Q: How does a small protein grip a surface where an exposed strand edge calls for hydrogen bonds and the nonpolar side chains beside it call for cover? The target is a peptidylprolyl isomerase, and the binder is an 88-residue minibinder.

Target: IGFEEDTIAKNRTGTQPTATSNVTVAYKGYFTNGTTFDQSDSAGISFGLNQVIKGWTEGIPHFKTGGSGILLVPSHLGYGNNAMGPIPGGSALIFDVKLISVN

Starting binder: HNKGVKYMLILRKRDEDDEDEYDIIIVNENGEEVSMEISEEDMEDILETFIDDADTLIKWLLITLDLPEEKKEILEEILRRIKEKENQ

Backbone model:
């Protein structure tokens, strides 16, 4: 039931991911006016950091496992000038994040 | 839409000391970073302001926070670089 990539003899406690790591992140994404556009549950969702918006690729590696915080992502590190589903073009994005694990 | 934002901001909670404090990390358009400690109250003020551009945020930080001189110098250097880009 647990995930386990147990090569932890490599000092994985307090592990920071890199820009290509696979991570599990619990998050809430919202606009500057407070409107939520996406949210995970508390268990989070797994992502390859090389396959997400650039704001996450650059931002998530600032955390260690168990760490939490907030990302303010300019549109050019998000979805750019083109509308993407509920996200208007040119939107700055705010994410509450918790780094659950580096997988 | 808030389409003026040019920087990335990372507000990272500091958990290890039982302090209600955050690190703020400002990433400019070239990927250069500066970081410093801020209080939770100041973090909340930053989020409520929704500042559109890096120089306005940095000026706000310099005016609002009682920062140590070394951190002030870091922020002032960032302001100089932004101003130099605007003049080109």
């Amino acid at each position: 039931i647990g995930f386990e990539e147990d090569t932890i003899a490599k000092n994985r406690t307090g592990t920071q991911p890199t820009a290509t790591s696979n991570v599990t992140v619990a998050y809430k994404g919202y606009f500057t006016n407070g409107t939520t556009f996406d949210q995970s549950d508390s268990a989070g969702i797994s992502f390859g950091l090389n396959q997400v918006i650039k704001g996450w690729t650059e931002g998530i590696p600032h955390f260690k496992t168990g760490g939490s915080g907030i990302l303010l992502v300019p549109s050019h590190l998000g979805y750019g000038n083109n509308a993407m589903g509920p996200i208007p073009g040119g939107s700055a994005l705010i994410f509450d994040v918790k780094l659950i694990s580096v997988n | 839409h808030n389409k003026g934002v040019k920087y990335m901001l990372i507000l990272r909670k500091r958990d290890e000391d039982d302090e209600d404090e955050y690190d703020i990390i400002i990433v400019n358009e070239n990927g250069e970073e500066v970081s410093m400690e801020i209080s939770e109250e100041d973090m909340e003020d930053i989020l409520e302001t929704f500042i559109d551009d890096a120089d306005t945020l940095i000026k706000w930080l310099l005016i609002t926070l009682d920062l140590p001189e070394e951190k002030k110098e870091i922020l002032e250097e960032i302001l100089r670089r932004i101003k130099e880009k605007e003049n080109q």

A: The structures and the changes in binding discussed here are all computed from predicted interfaces, not measured. At the start, binder Leu9, Leu11 and Lys13 pair backbone to backbone with target Leu72, Ile70 and Ser68. Binder Met8 and Ile10 point toward a neighbouring patch that includes target Gly55, Phe63 and Leu71.

Q: What does p.Lys71Ala do? This lysine, in the binder's third helix, has no lasting contact with the target.

A: The design is predicted to bind worse. Alanine makes no contact either, but the pose shifts and binder Phe50 reaches target Leu72. The contacts do not explain the loss.

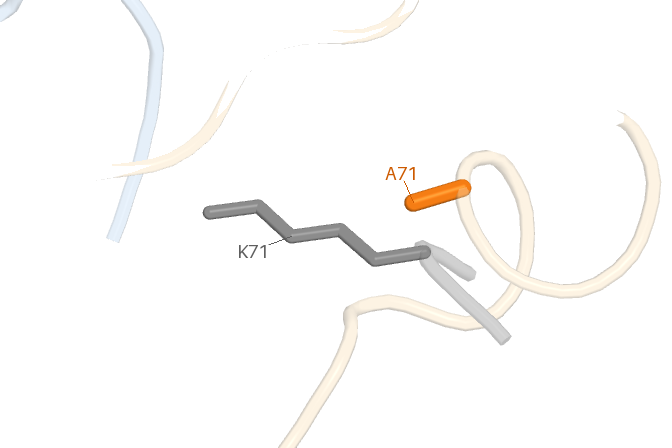
Binder p.Lys71Ala, with the old binder overlaid on the new pose, the old side chain gray and the new orange; target residues, blue in close-ups, are too distant to appear. Only one of the repeated predictions is pictured each time, with dashes for its possible hydrogen bonds; the text follows the consensus of the predictions, so the two can differ.

Q: And p.Met8Phe + p.Arg12Asp, in the binder's first strand? Met8 lies against target Gly55, Glu58, Val73, Pro74 and Leu77, while Arg12 hydrogen-bonds to the backbone of target His62 and touches Phe63.

A: It is far inferior by the score. No reliable pose emerges, so the new contacts are unknown. A rigid ring may not fit where methionine does, and aspartate cannot donate arginine's hydrogen bond, but either replacement could be responsible.

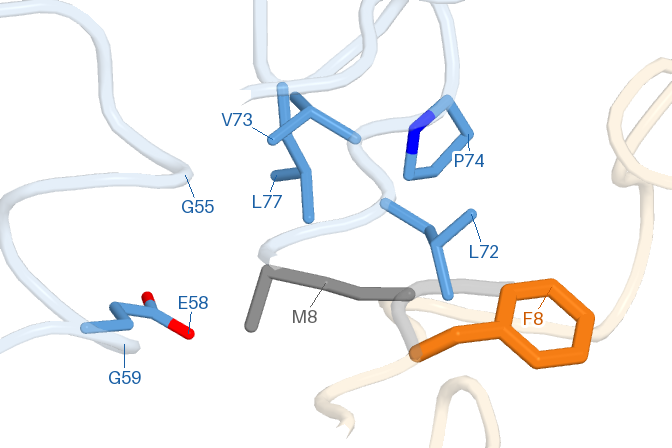
Binder p.Met8Phe with target Gly55, Glu58, Gly59, Leu72, Val73, Pro74 and Leu77.

Q: What about p.Asn2Thr + p.Phe50Lys, both in binder loops? Asn2 grazes target Gly90, and Phe50 rests on target Thr32 and Ile94.

A: The modelled interface deteriorates. The binder shifts, and neither new residue holds a contact. A charged lysine is probably poor cover for target Ile94, though its effect is not isolated.

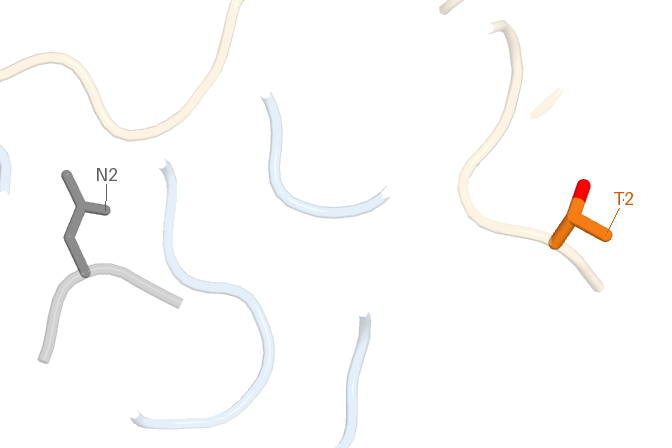
Binder p.Asn2Thr, with the old binder overlaid on the new pose and no target residue in range.

Q: Suppose that same phenylalanine changes alone, as p.Phe50Asp?

A: The modelled interaction gets weaker. Aspartate makes no stable contact, although binder Met43 now meets target Ile70 and binder Leu47 meets target Ile94. The likely cost is the loss of the ring's nonpolar packing.

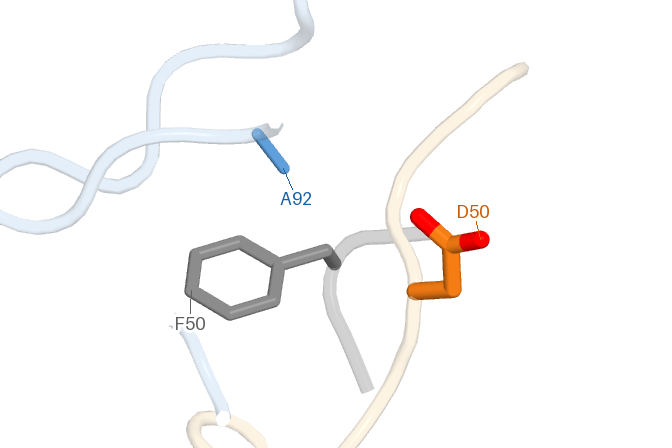
Binder p.Phe50Asp near target Ala92, with the old binder overlaid on the new pose.

Q: Binder Lys13, in the first strand, pairs with target Ser68 through its backbone. How does p.Lys13Asn fare?

A: It is inferior by the score, so the starting binder remains the current lead. Asparagine keeps the pairing and adds packing and a hydrogen bond to target Ser68. Binder Ile51 gains target Ile94, but binder Phe50 loses target Thr32. The local gain may be outweighed by that loss or by asparagine's low preference for strands.

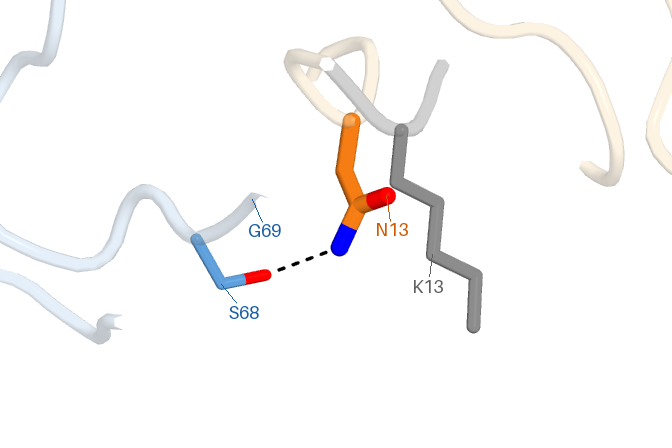
Binder p.Lys13Asn beside target Ser68 and Gly69.

Q: What comes of p.Gly4Glu + p.Ile51Thr? Neither of these binder loop residues engages the target.

A: The modelled interface improves, and this design becomes the current lead. Glu4 has no steady contact, and Thr51 only brushes target Ala92. The pose shifts, however, bringing binder Met8 onto target Leu71 and binder Phe50 onto target Leu72 and Val73. Better seating of those nonpolar groups may explain the gain, which cannot be assigned to either replacement alone.

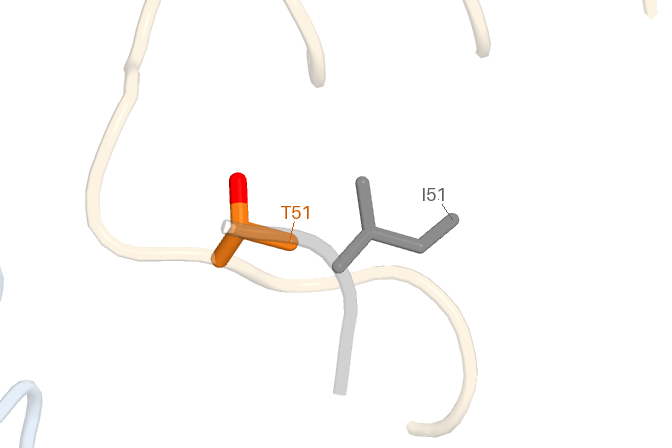
Binder p.Ile51Thr, with no target residue near enough to draw.

Q: Building on that, what about p.Asp15Met + p.Glu32Asp? These sit in a binder loop and the third strand, without stable target contacts.

A: Predicted binding is about the same, and the pair is not kept. Met15 skims target Asn11, probably too lightly to matter, and Asp32 finds no partner.

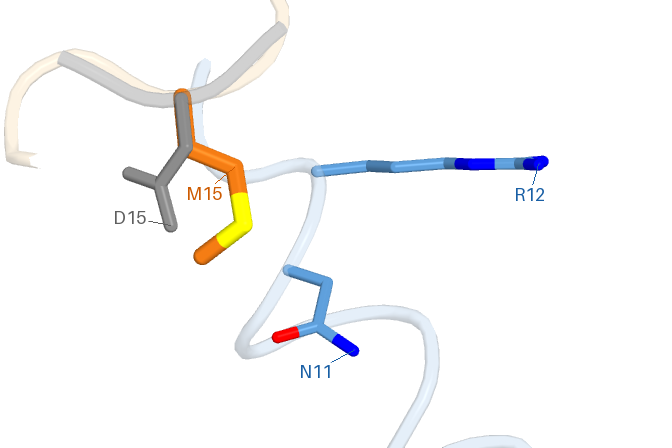
Binder p.Asp15Met with target Asn11 and Arg12.

Q: And p.Arg14Asp + p.Gly31Tyr, also at binder loop and third-strand positions that do not engage the target?

A: This design is predicted to bind worse. Asp14 makes no steady contact, Tyr31 grazes target Glu58, and binder Asp52 gains target Pro74. The contacts offer no clear cause; the charge reversal or the loss of a flexible glycine might contribute.

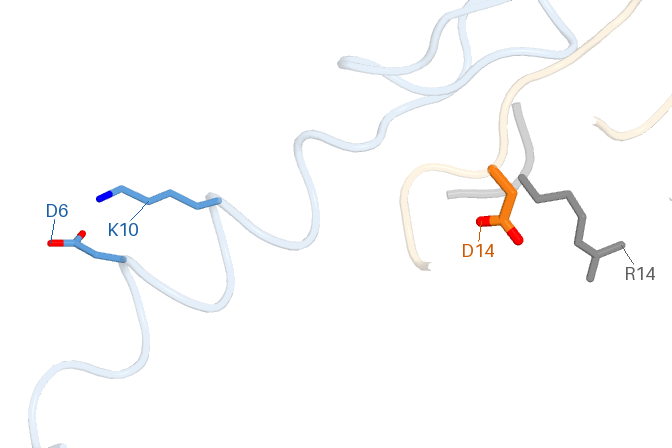
Binder p.Arg14Asp with target Asp6 and Lys10.

Q: How about p.Ser35Thr + p.Leu47Met? Binder Ser35, in the third strand, has no target partner, while Leu47 in the first helix leans on target Ile70.

A: It is roughly level by the score, so the current lead stands. Met47 spreads over target Tyr30, Ile70, Leu72 and Ile94, Thr35 stays uninvolved, and binder Lys6 loses target His76. The broader packing may be offset by that loss or by the cost of ordering a flexible methionine.

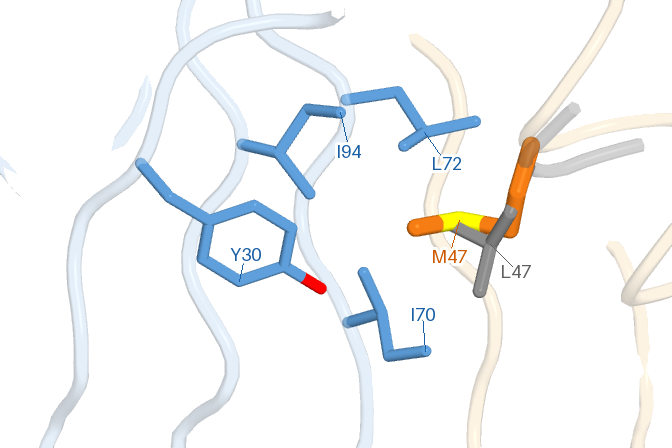
Binder p.Leu47Met with target Tyr30, Ile70, Leu72 and Ile94.

Q: What does p.Leu11Tyr + p.Asn28Ile do? Binder Leu11 pairs with the backbone of target Ile70 and lies against Ile70 and Leu72. Binder Asn28, in the second strand, has no lasting contact.

A: The modelled interface deteriorates sharply. Tyr11 keeps the same partners, and Ile28 has none. Binder Glu33 gains packing on target His62, as does binder Met43 on target Ile70, but binder Phe50 loses target Ile94. The bulkier tyrosine may crowd this shared patch, although an effect of Ile28 on the fold cannot be excluded.

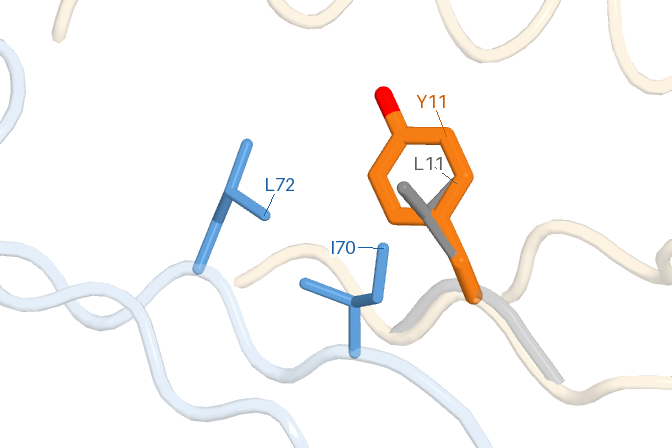
Binder p.Leu11Tyr against target Ile70 and Leu72.

Q: And p.Ile74Val, at a position in the binder's third helix with no steady target contact?

A: The modelled interaction is essentially unchanged, and the replacement is dropped. Valine also stays off the target, so one fewer methyl group seems to matter little.

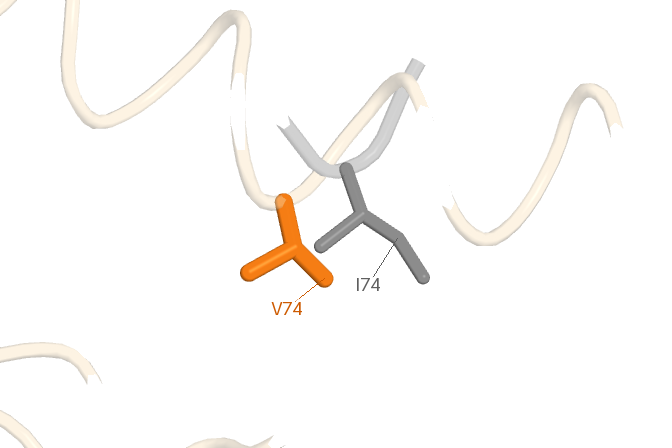
Binder p.Ile74Val, with the old binder overlaid on the new pose and no target residue nearby.

Q: In the current lead, binder loop residue Asp52 hydrogen-bonds to the backbone and side chain of target Ser75 and sits against Ser75 and Ala92. What happens with p.Asp52Gln?

A: The design is predicted to bind far worse. Glutamine holds none of those contacts. Binder Met8 also loses target Leu71 and binder Phe50 loses target Ile94, while binder Met43 gains target Ile70. A short carboxylate can accept hydrogen bonds from both a backbone amide and a serine hydroxyl. The longer, neutral glutamine probably cannot reproduce that arrangement, which may also steady the surrounding packing.

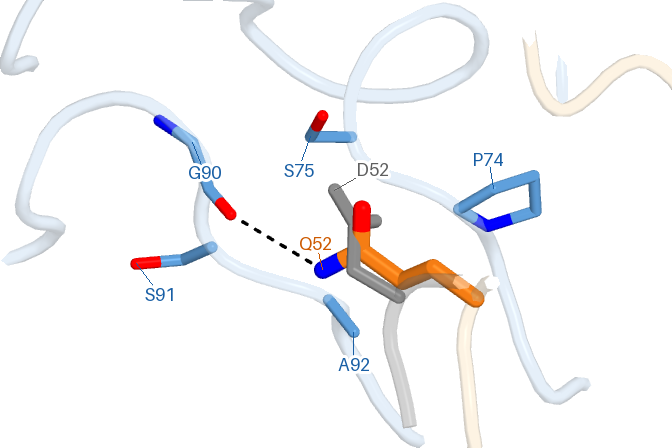
Binder p.Asp52Gln with target Pro74, Ser75, Gly90, Ser91 and Ala92.

Q: What of p.Lys13Phe + p.Phe50Met? Binder Lys13 pairs with target Ser68, and binder Phe50 now covers target Thr32, Leu72, Val73, Pro74, Ala92 and Ile94.

A: The modelled interaction gets weaker. Phe13 keeps the pairing and lies along target Ser68, Gly69 and Ile70, but Met50 makes no stable contact. In the shifted pose, binder Met8 trades target Leu71 for Pro74, and binder Lys6 and Leu11 lose target His76 and Leu72, respectively. Like lysine and aspartate, methionine loses the ring's contacts, suggesting that shape matters as well as nonpolar character. Phe13 may share the blame.

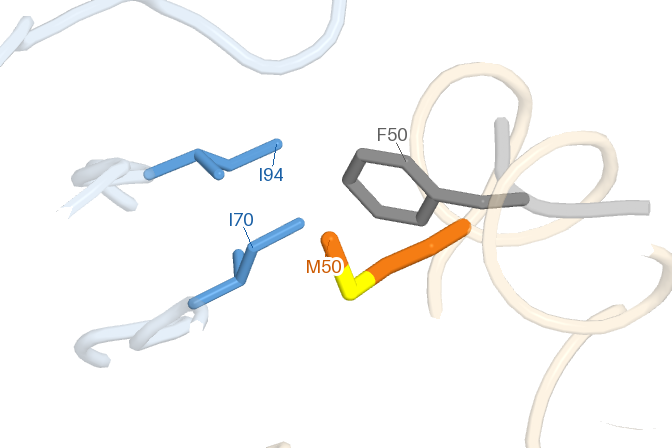
Binder p.Phe50Met with target Ile70 and Ile94, the old binder overlaid on the new pose.

Q: How does p.Thr49Glu + p.Thr56Val fare? These threonines, in the binder's first and second helices, do not engage the target.

A: It is superior by the score and becomes the current lead. Neither new residue holds a target contact, so the interface gives no explanation. The pair flanks the binder loop carrying Phe50 and Asp52, and one or both might help support it.

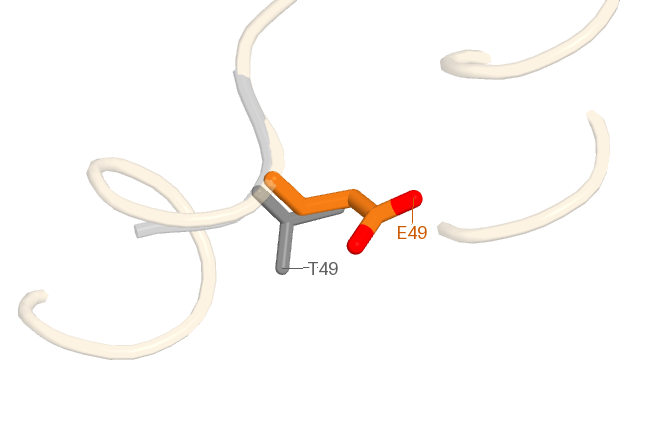
Binder p.Thr49Glu, with no target residue within drawing range.

Q: From there, what about p.Glu16Met? This binder loop residue lightly touches target Gly66 and Gly67.

A: Predicted binding hardly moves, and glutamate stays. Methionine has no steady contact, which suggests that the light touch contributes little in this design.

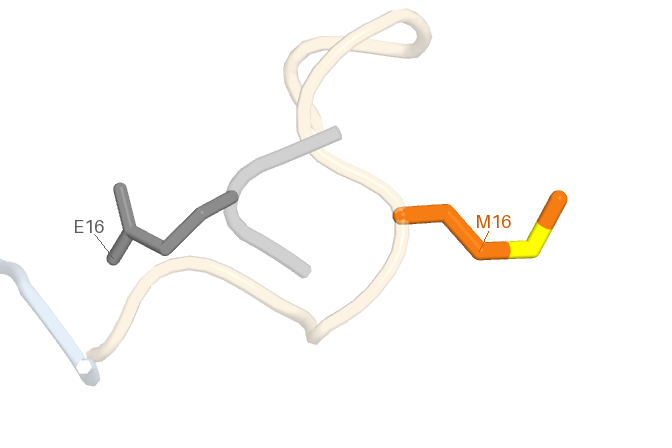
Binder p.Glu16Met, with the old binder overlaid on the new pose and no target residue close by.

Q: And p.Leu67Ile, at a binder loop position with no stable target contact?

A: The modelled interaction gets stronger, making this the current lead. Ile67 stays off the target too, but binder Glu16 now settles against target Gly67. The effect is presumably indirect, and its route is unclear.

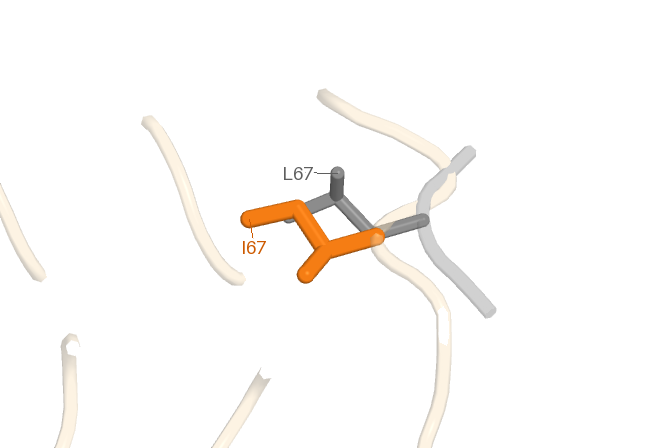
Binder p.Leu67Ile, with no target residue near enough to show.

Q: What does p.Lys71Ala do in this background, where the binder's lysine still has no target partner?

A: The design is inferior by the score. Alanine makes no contact, and binder Tyr7 loses target His76. Since the replacement costs something in both backgrounds, the lysine may help through the binder's fold or overall charge.

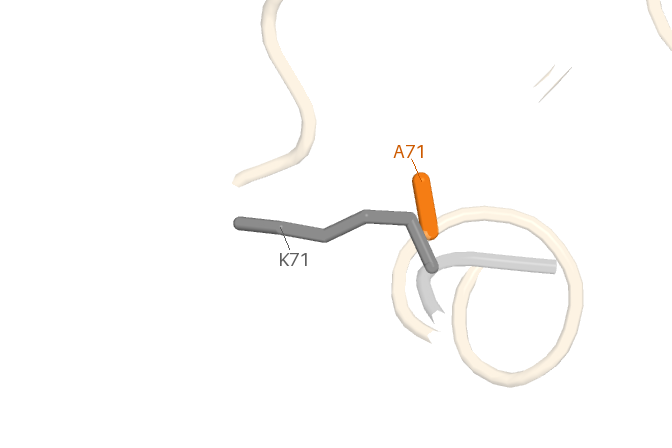
Binder p.Lys71Ala, with no target residue in range.

Q: Which design is best overall?

A: The one carrying p.Gly4Glu + p.Thr49Glu + p.Ile51Thr + p.Thr56Val + p.Leu67Ile. It is predicted to bind far better than the start, with a confidently modelled interface.

Final binder: HNKEVKYMLILRKRDEDDEDEYDIIIVNENGEEVSMEISEEDMEDILEEFTDDADVLIKWLLITLDIPEEKKEILEEILRRIKEKENQ

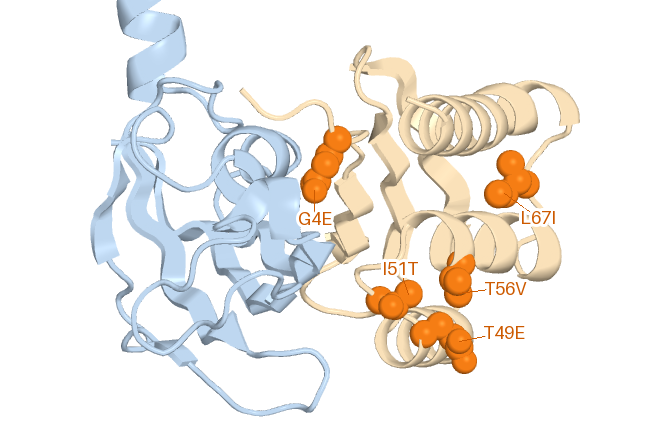
The whole final complex, with the target pale blue, the binder pale orange and side chains that differ from the start as orange spheres.

Q: So what does this target want from a binder?

A: The predictions favor a strand whose backbone, at binder positions 9, 11 and 13, pairs with target Leu72, Ile70 and Ser68. Its side chains are best left as they start: leucines at 9 and 11 over the target strand, flexible Met8 against target Gly55, Leu71 and Leu77, and branched Ile10 against target Gly59, His62, Phe63 and Leu71. Binder Arg12 and Glu33 hydrogen-bond to target His62, while binder residues 4 to 7 gather around target His76.

Beside the strand, the predictions favor an aromatic ring at binder position 50, covering the patch around target Leu72 and Ile94, and a short carboxylate at 52 for target Ser75. Binder position 47 appears to accept leucine or methionine. They disfavor charged residues at 50, glutamine at 52, asparagine at 13 and alanine at 71. Aromatics at 8, 11, 13 or 31, aspartate at 12 or 14, and methionine at 50 are also suspect, though only from paired replacements. Added contacts alone do not ensure a gain, and the predictions favor keeping the central side chains while varying the positions that may help seat them.